Substitutions in a minibinder against a Haloarcula oxidoreductase protein

The target was the oxidoreductase molybdopterin-binding domain-containing protein from Haloarcula, possibly just one domain of it.

Target sequence: MSQTPEGRPTVRIDGADPLLLPWDVAAERLSFEVVRGPVAFECASGDRIEREYTGVAVFDLLEAAAMPGDTTHVQFESVNGDLACIPLADLNGAVLALGDGPGTAPGRPRFVSPRVLGPRTVKNVCRLQPRTLAASADREAYERLPLDD

Starting binder sequence: MEEITEEKVEKLIKALEKEYPKPKMRFKGQVLYAYQVSKDVDEFIKEFRELFPEAPEKVIEIIEKYLR

Modelled complex:
Amino acid sequence: MSQTPEGRPTVRIDGADPLLLPWDVAAERLSFEVVRGPVAFECASGDRIEREYTGVAVFDLLEAAAMPGDTTHVQFESVNGDLACIPLADLNGAVLALGDGPGTAPGRPRFVSPRVLGPRTVKNVCRLQPRTLAASADREAYERLPLDD
Amino acid sequence: MEEITEEKVEKLIKALEKEYPKPKMRFKGQVLYAYQVSKDVDEFIKEFRELFPEAPEKVIEIIEKYLR
């Protein structure tokens, strides 16, 4: 049980109607539809595994925050400063997980998507930011991925 | 056959806002997904119909106008 509101895990969704959501509560308290879906992961060994994640559809968060219509990518930022920049096409089927799958816990949401693997499936997400990138932009300039291998 | 381009798809998305109103972010993301997995207009229309099975034929006609 959280000791104080100041210590309560939250996720900020930037937009014209920004949201600040307490992610340490049950999904029905967030007023979003709970979705469930399989998400594939690629282990460091190259093996693929599938896990089912329960959470809020990322697109529902983006719509609720009224992210700008010219958005091309969404940055997912962790409390540790990790930053993945994900094109909208890769958000089809994406979930911000509540805490019932690998790399999650109550108050420690994970971004997962059927189209995203590896360090871009950001753990401990605290912020979603819209970006509008030109086709020639360097996506990696907008990322700060954790060290792996 | 001419290659589908991201520019054509962006113009298509804007044209469809009037004829087929949907939540903007989800629609844009799903249409861009269909573009990325399709090698030609026929495959794009197939993917689009799977994503939006209720779409009226007028919407499909607009897709053909912009992409074909």

All structures and outcomes here were computed rather than measured, so read every effect on binding as a prediction.

1. The first candidate introduced Tyr33→Phe into the starting design and was predicted to bind about as well. Either ring, projecting from the binder's second helix, lay against target Ala89, Asn92 and Arg115, which suggested that the tyrosine hydroxyl added little in this setting. The starting design remained the template, meaning the best design so far and the one on which the next candidate was built.

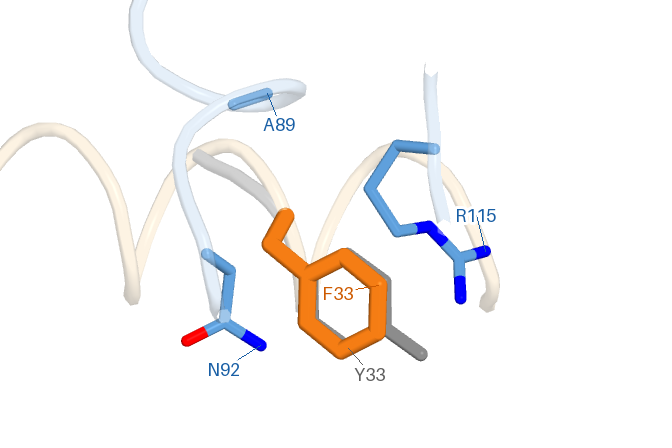
Tyr33→Phe beside target Ala89, Asn92 and Arg115, with the old side chain in gray, the new one in orange and target residues in blue. The close-ups each come from a single predicted structure, whose polar contacts are dashed; the text goes by what most predictions agree on, which may be fewer bonds.

2. With Arg26→Ile and Lys28→Phe, both in helix 2, the binder was predicted to bind far worse. Its Arg26 had rested on target Phe59 and formed a salt bridge with target Asp60, while its Lys28 had hydrogen-bonded to the target backbone at Gly69 and Thr71. Hydrophobic side chains cannot supply those polar bonds, a plausible reason for the decline. The candidate could not be placed reliably on the target, and the two effects could not be separated.

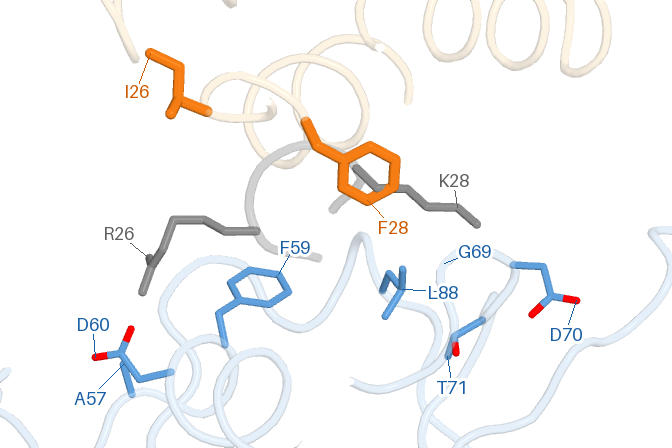
Arg26→Ile and Lys28→Phe overlaid on the template's pose, near target Phe59, Asp60, Gly69, Thr71 and Leu88.

3. Gly29→Ser, alone in helix 2, gave a candidate predicted to bind worse. The glycine had only grazed target Phe59, Leu88 and Ala89, and the serine version had no dependable binding geometry. Having no side chain probably let the helix approach this hydrophobic surface closely, so a residue with little contact could still matter.

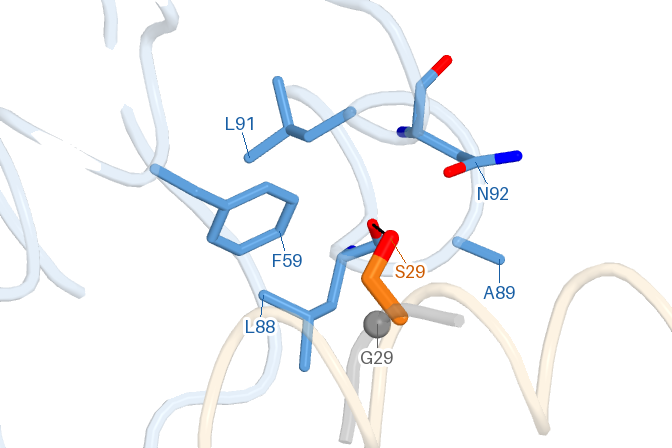
Gly29→Ser among target Phe59, Leu88, Ala89, Leu91 and Asn92.

4. The next candidate combined Glu17→Gln in helix 1 with Phe27→Leu in helix 2, and it was predicted to bind far better. Neither position held a steady contact with the target before or after. Elsewhere, binder Gln30 gained a hydrogen bond to target Asn92, while binder Met25 and Arg26 each lost a contact with target Glu63 and binder Gln36 left target Ala89. These shifts did not explain so large a gain. Both substitutions were carried forward in the new template.

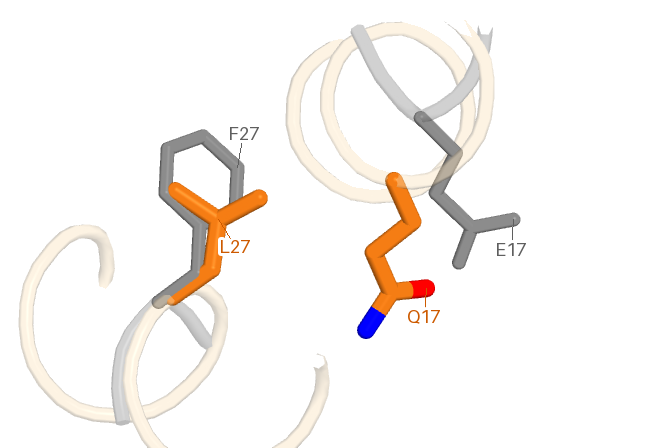
Glu17→Gln and Phe27→Leu, with no target residue near enough to be drawn.

5. Lys24→His and Lys28→Arg, both in helix 2, produced a binder predicted to bind worse. Binder Lys24 had brushed target Glu63, whereas the histidine leaned on target Gly69. The arginine kept the contact with target Leu88 and the bond to the backbone of target Thr71, but lost the bond to Gly69. Its broad guanidinium group may have fitted that backbone less well than lysine's compact amine, although the histidine could also have contributed.

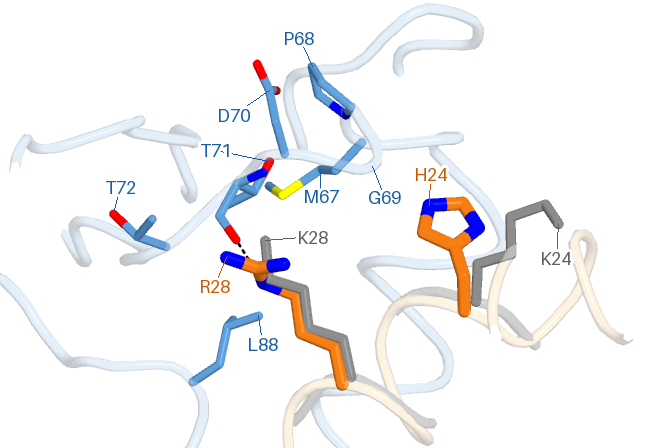
Lys24→His and Lys28→Arg beside the target stretch from Met67 to Thr72 and target Leu88.

6. A candidate bearing Gly29→Asn and Tyr33→Phe was predicted to bind far worse. No trustworthy pose emerged, so its contacts were unknown. Because the same phenylalanine had been about neutral in the starting design, suspicion fell on the asparagine, which, like serine, added polar bulk where helix 2 passed close to the target.

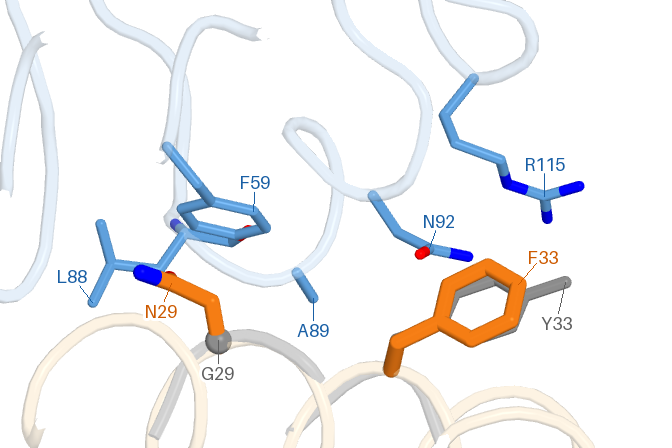
Gly29→Asn and Tyr33→Phe superimposed on the template's pose, with target Phe59, Leu88, Ala89, Asn92 and Arg115.

7. When helix 2 received Gln30→Trp and Leu32→Ala, the design was predicted to bind far worse. The tryptophan only skimmed target Asn92, to which the glutamine had hydrogen-bonded, and binder Tyr33 lost its contact there too. The alanine still touched target Ala89, though it offered less hydrophobic surface than leucine. Either change could have been costly, and a new backbone bond from binder Gly29 to target Asn92 evidently did not compensate.

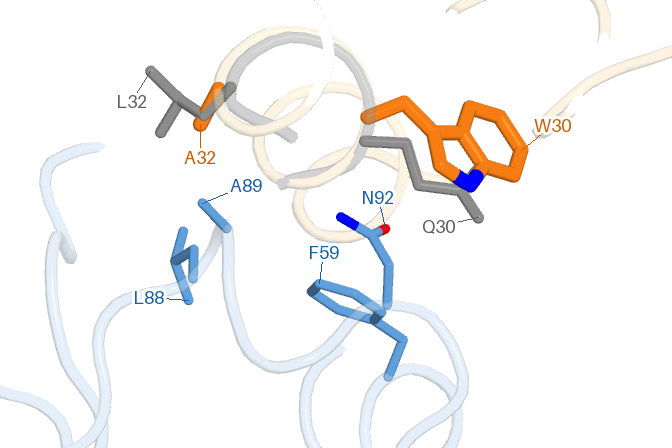
Gln30→Trp and Leu32→Ala near target Phe59, Leu88, Ala89 and Asn92.

8. Gln30→Glu in helix 2 came with Glu50→Lys in helix 3, and this candidate was predicted to bind better. Binder Glu30 preserved the hydrogen bond to target Asn92 and also settled against that residue and target Phe59. Binder position 50 had no lasting target contact in either form. The closer fit of the glutamate offered one explanation, but a longer-range effect of the charge reversal could not be excluded. The template took on both substitutions.

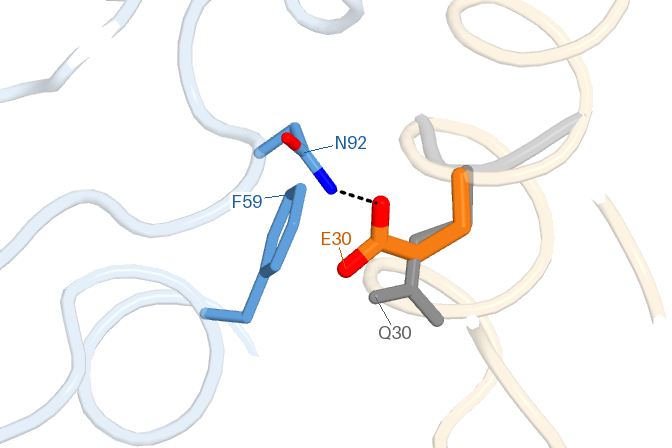
Gln30→Glu beside target Phe59 and Asn92.

9. The single substitution Met25→Phe in helix 2 yielded a design predicted to bind far worse. The methionine had nestled among target Leu62, Thr71 and Leu88. The ring kept Leu62 but exchanged the other two for target Phe59, Glu63 and Met67, while binder Glu30, Leu32 and Tyr33 each lost a contact. A flexible, unbranched chain apparently reached where a rigid ring could not, even though both were hydrophobic.

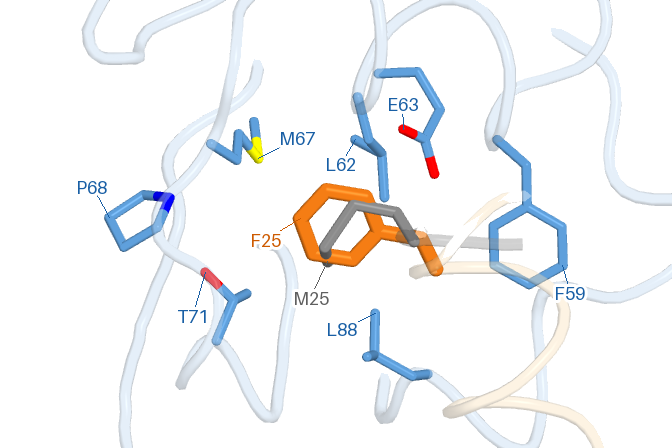
Met25→Phe among target Phe59, Leu62, Glu63, Met67, Thr71 and Leu88.

10. With Leu51→Glu in helix 3, the candidate was predicted to bind worse. The leucine had made only glancing contact with target Asn92, and the glutamate formed a salt bridge with target Arg115. However, binder Met25 moved off target Thr71 and Leu88 toward Phe59 and Gly69, and binder Pro23 left target Glu63. The new charge pair may have come at the expense of a better fit elsewhere.

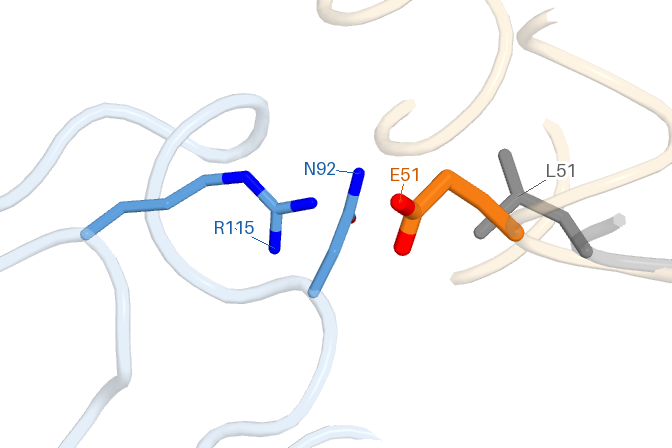
Leu51→Glu beside target Asn92 and Arg115.

11. Met25→Val and Lys28→Leu together gave a binder predicted to bind far worse. Like phenylalanine before it, the valine touched target Phe59, Leu62, Glu63 and Met67 but missed Thr71 and Leu88. The leucine still lay against target Leu88, yet its side chain could not bond to the target backbone at Gly69 and Thr71. Both losses were plausible causes, and new hydrogen bonds from binder Gln17 and Lys24 did not appear to offset them.

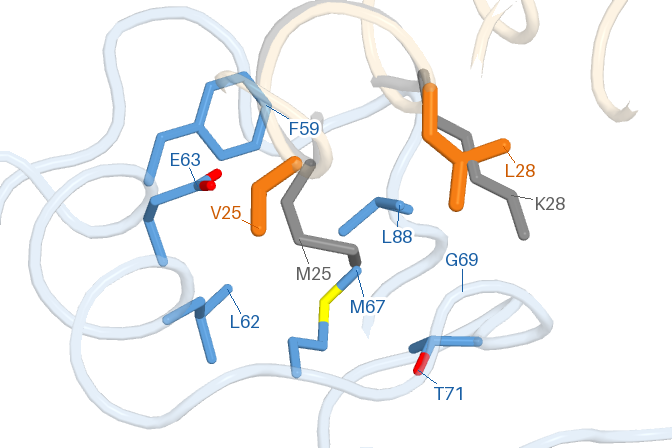
Met25→Val and Lys28→Leu with target Phe59, Leu62, Glu63, Met67, Gly69, Thr71 and Leu88.

12. The candidate with Glu30→Asp in helix 2 and Lys58→Asp in helix 4 was predicted to bind worse. Binder Asp30 held on to target Asn92 but no longer reached target Phe59, and binder Met25 lost its backbone bond to target Glu63 and its contact with target Leu88. The shorter acid may have shifted the helix in keeping its hydrogen bond. Binder position 58 made no steady target contact, though an indirect effect remained possible.

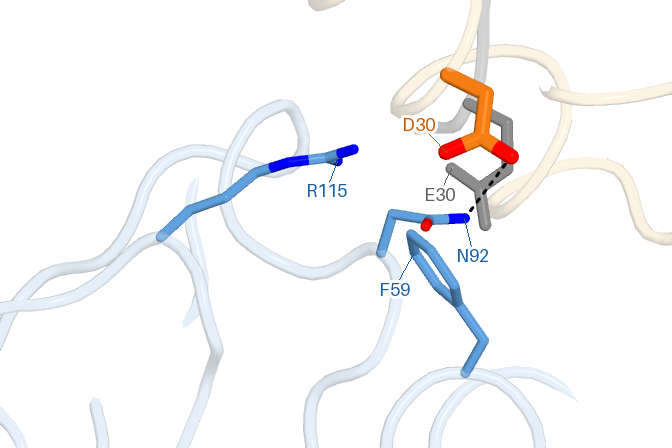
Glu30→Asp near target Phe59, Asn92 and Arg115.

13. After Lys24→Leu and Gly29→Phe, the design was predicted to bind far worse. Its placement on the target was uncertain. Binder Lys24 had bonded to target Glu63 through its backbone, which leucine could in principle also do. Crowding by the phenylalanine seemed the likelier cause, in line with the serine and asparagine candidates, but this pair did not isolate it.

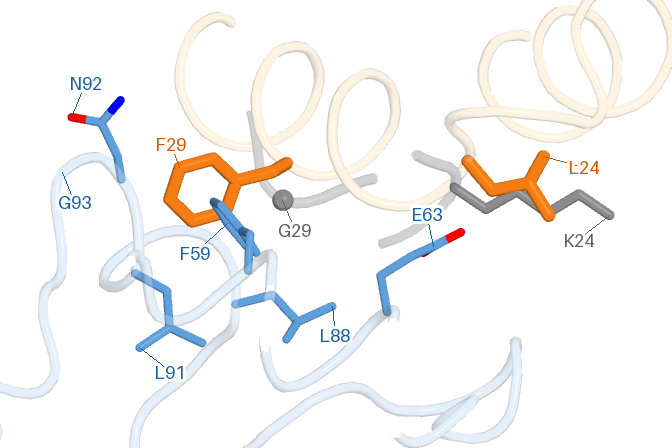
Lys24→Leu and Gly29→Phe mapped onto the template's pose, near target Phe59, Glu63, Leu88, Leu91 and Asn92.

14. Lys28→Thr was made alone, and the resulting candidate was predicted to bind worse. The threonine retained contact with target Leu88 but lost the bonds to the backbone of target Gly69 and Thr71, and binder Pro23, Met25 and Glu30 each gave up some packing. With no second substitution to confuse matters, this was the clearest hint that lysine's reach and terminal amine suited the target loop.

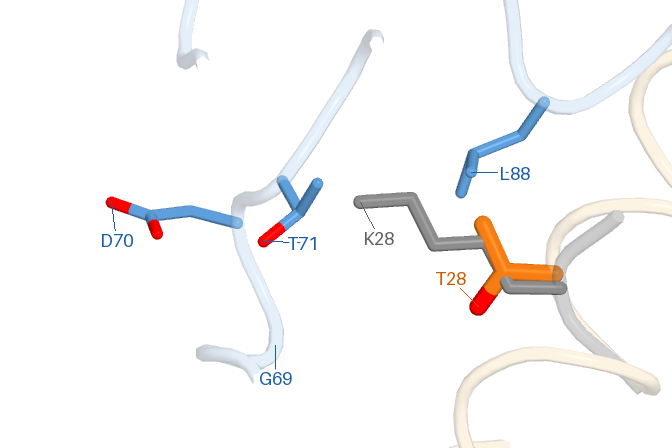
Lys28→Thr beside target Gly69, Asp70, Thr71 and Leu88.

15. A binder carrying Lys28→Glu and Tyr33→Leu was predicted to bind far worse. It had no convincing pose, leaving only the old contacts to reason from. A carboxylate cannot donate hydrogen bonds as lysine does, and it might have been repelled by nearby target Asp70. The leucine also removed an aromatic side chain that had covered target Ala89, Asn92 and Arg115, at a position that hydrogen-bonded to Arg115 in this template.

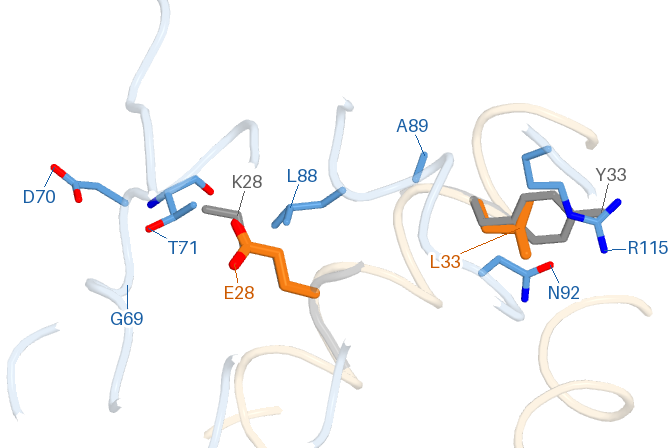
Lys28→Glu and Tyr33→Leu overlaid on the template's pose, with target Gly69, Asp70, Thr71, Ala89, Asn92 and Arg115.

16. Pro23→Asn, in the loop before helix 2, was paired with Lys28→Tyr in a candidate predicted to bind far worse. The proline had rested against target Glu63, but the new contacts could not be modelled with confidence. A bulky ring was probably a poor substitute for the lysine at the target loop, although the asparagine's share was unknown.

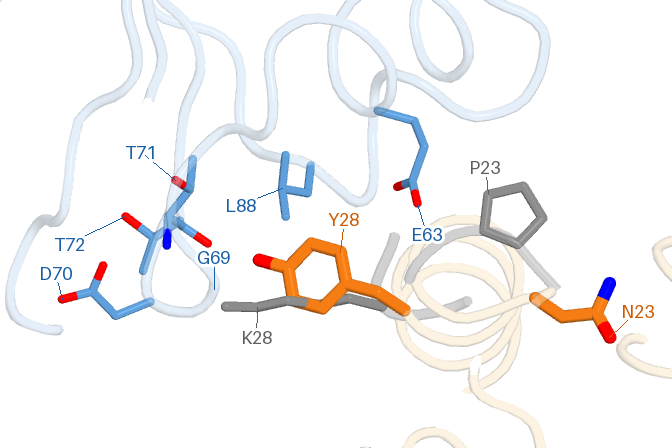
Pro23→Asn and Lys28→Tyr superimposed on the template's pose, near target Glu63, Gly69, Asp70, Thr71 and Leu88.

17. With Pro23→Gln alone, the binder was predicted to bind better. The glutamine itself scarcely met target Glu63, but binder Gln17 and Lys24 gained hydrogen bonds to the target backbone at Gly69 and Met67, respectively. Binder Met25 gained contact with target Glu63 while losing Leu88, and binder Glu30 and Leu32 left target Phe59 and Ala89. Removing the rigid proline may have let the binder settle closer to the target loop. The substitution was kept.

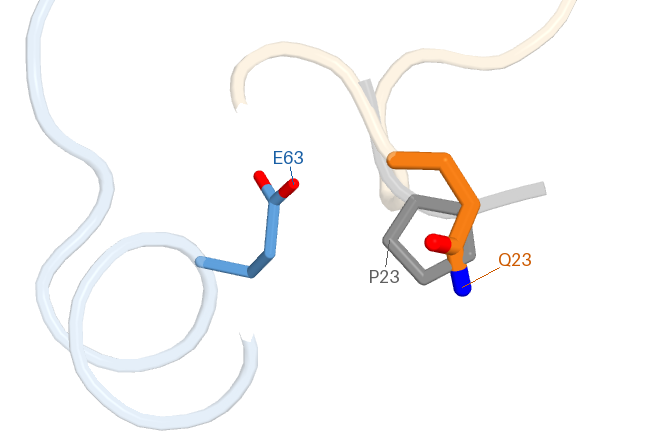
Pro23→Gln beside target Glu63.

Candidate 17 was the best design overall, carrying Glu17→Gln, Pro23→Gln, Phe27→Leu, Gln30→Glu and Glu50→Lys. It was predicted to bind far better than the starting design, and its interface was modelled with confidence.

Final binder sequence: MEEITEEKVEKLIKALQKEYPKQKMRLKGEVLYAYQVSKDVDEFIKEFRKLFPEAPEKVIEIIEKYLR

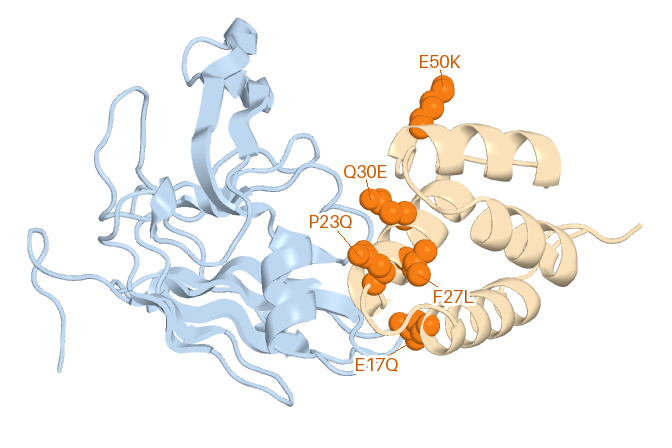
The final complex, with the target in pale blue, the binder in pale orange and the side chains that differ from the start as orange spheres.

The predictions favored a binder that combined hydrophobic packing with hydrogen bonds to the target's loop backbone from Met67 to Thr71. Helix 2 carried most of the interface. At binder position 25, a flexible methionine reaching target Leu62 and Thr71 fared best. At position 28, the preference was for lysine, which bonded to target Gly69 and Thr71 while lying against Leu88, and at position 29 it was for glycine. Binder Gln17 and Lys24 added further bonds to the same target loop.

Around these residues, the backbone of binder positions 24 to 26 bonded to target Glu63, and binder Arg26 rested on target Phe59. The favored designs placed a glutamate at position 30 to hydrogen-bond with target Asn92, which binder Leu51 also engaged in the final model. They kept an aromatic ring at position 33 over target Ala89 and Arg115, where phenylalanine had matched tyrosine in the starting design.

The predictions argued against adding a side chain at binder position 29, replacing Lys28, or putting phenylalanine at 25 or glutamate at 51, despite the latter's salt bridge. Valine at 25 and tryptophan or aspartate at 30 also looked unfavorable, though each was seen only with a second substitution. Every predicted gain left binder Met25, Lys28 and Gly29 intact and changed the residues around them, including some with little or no direct target contact.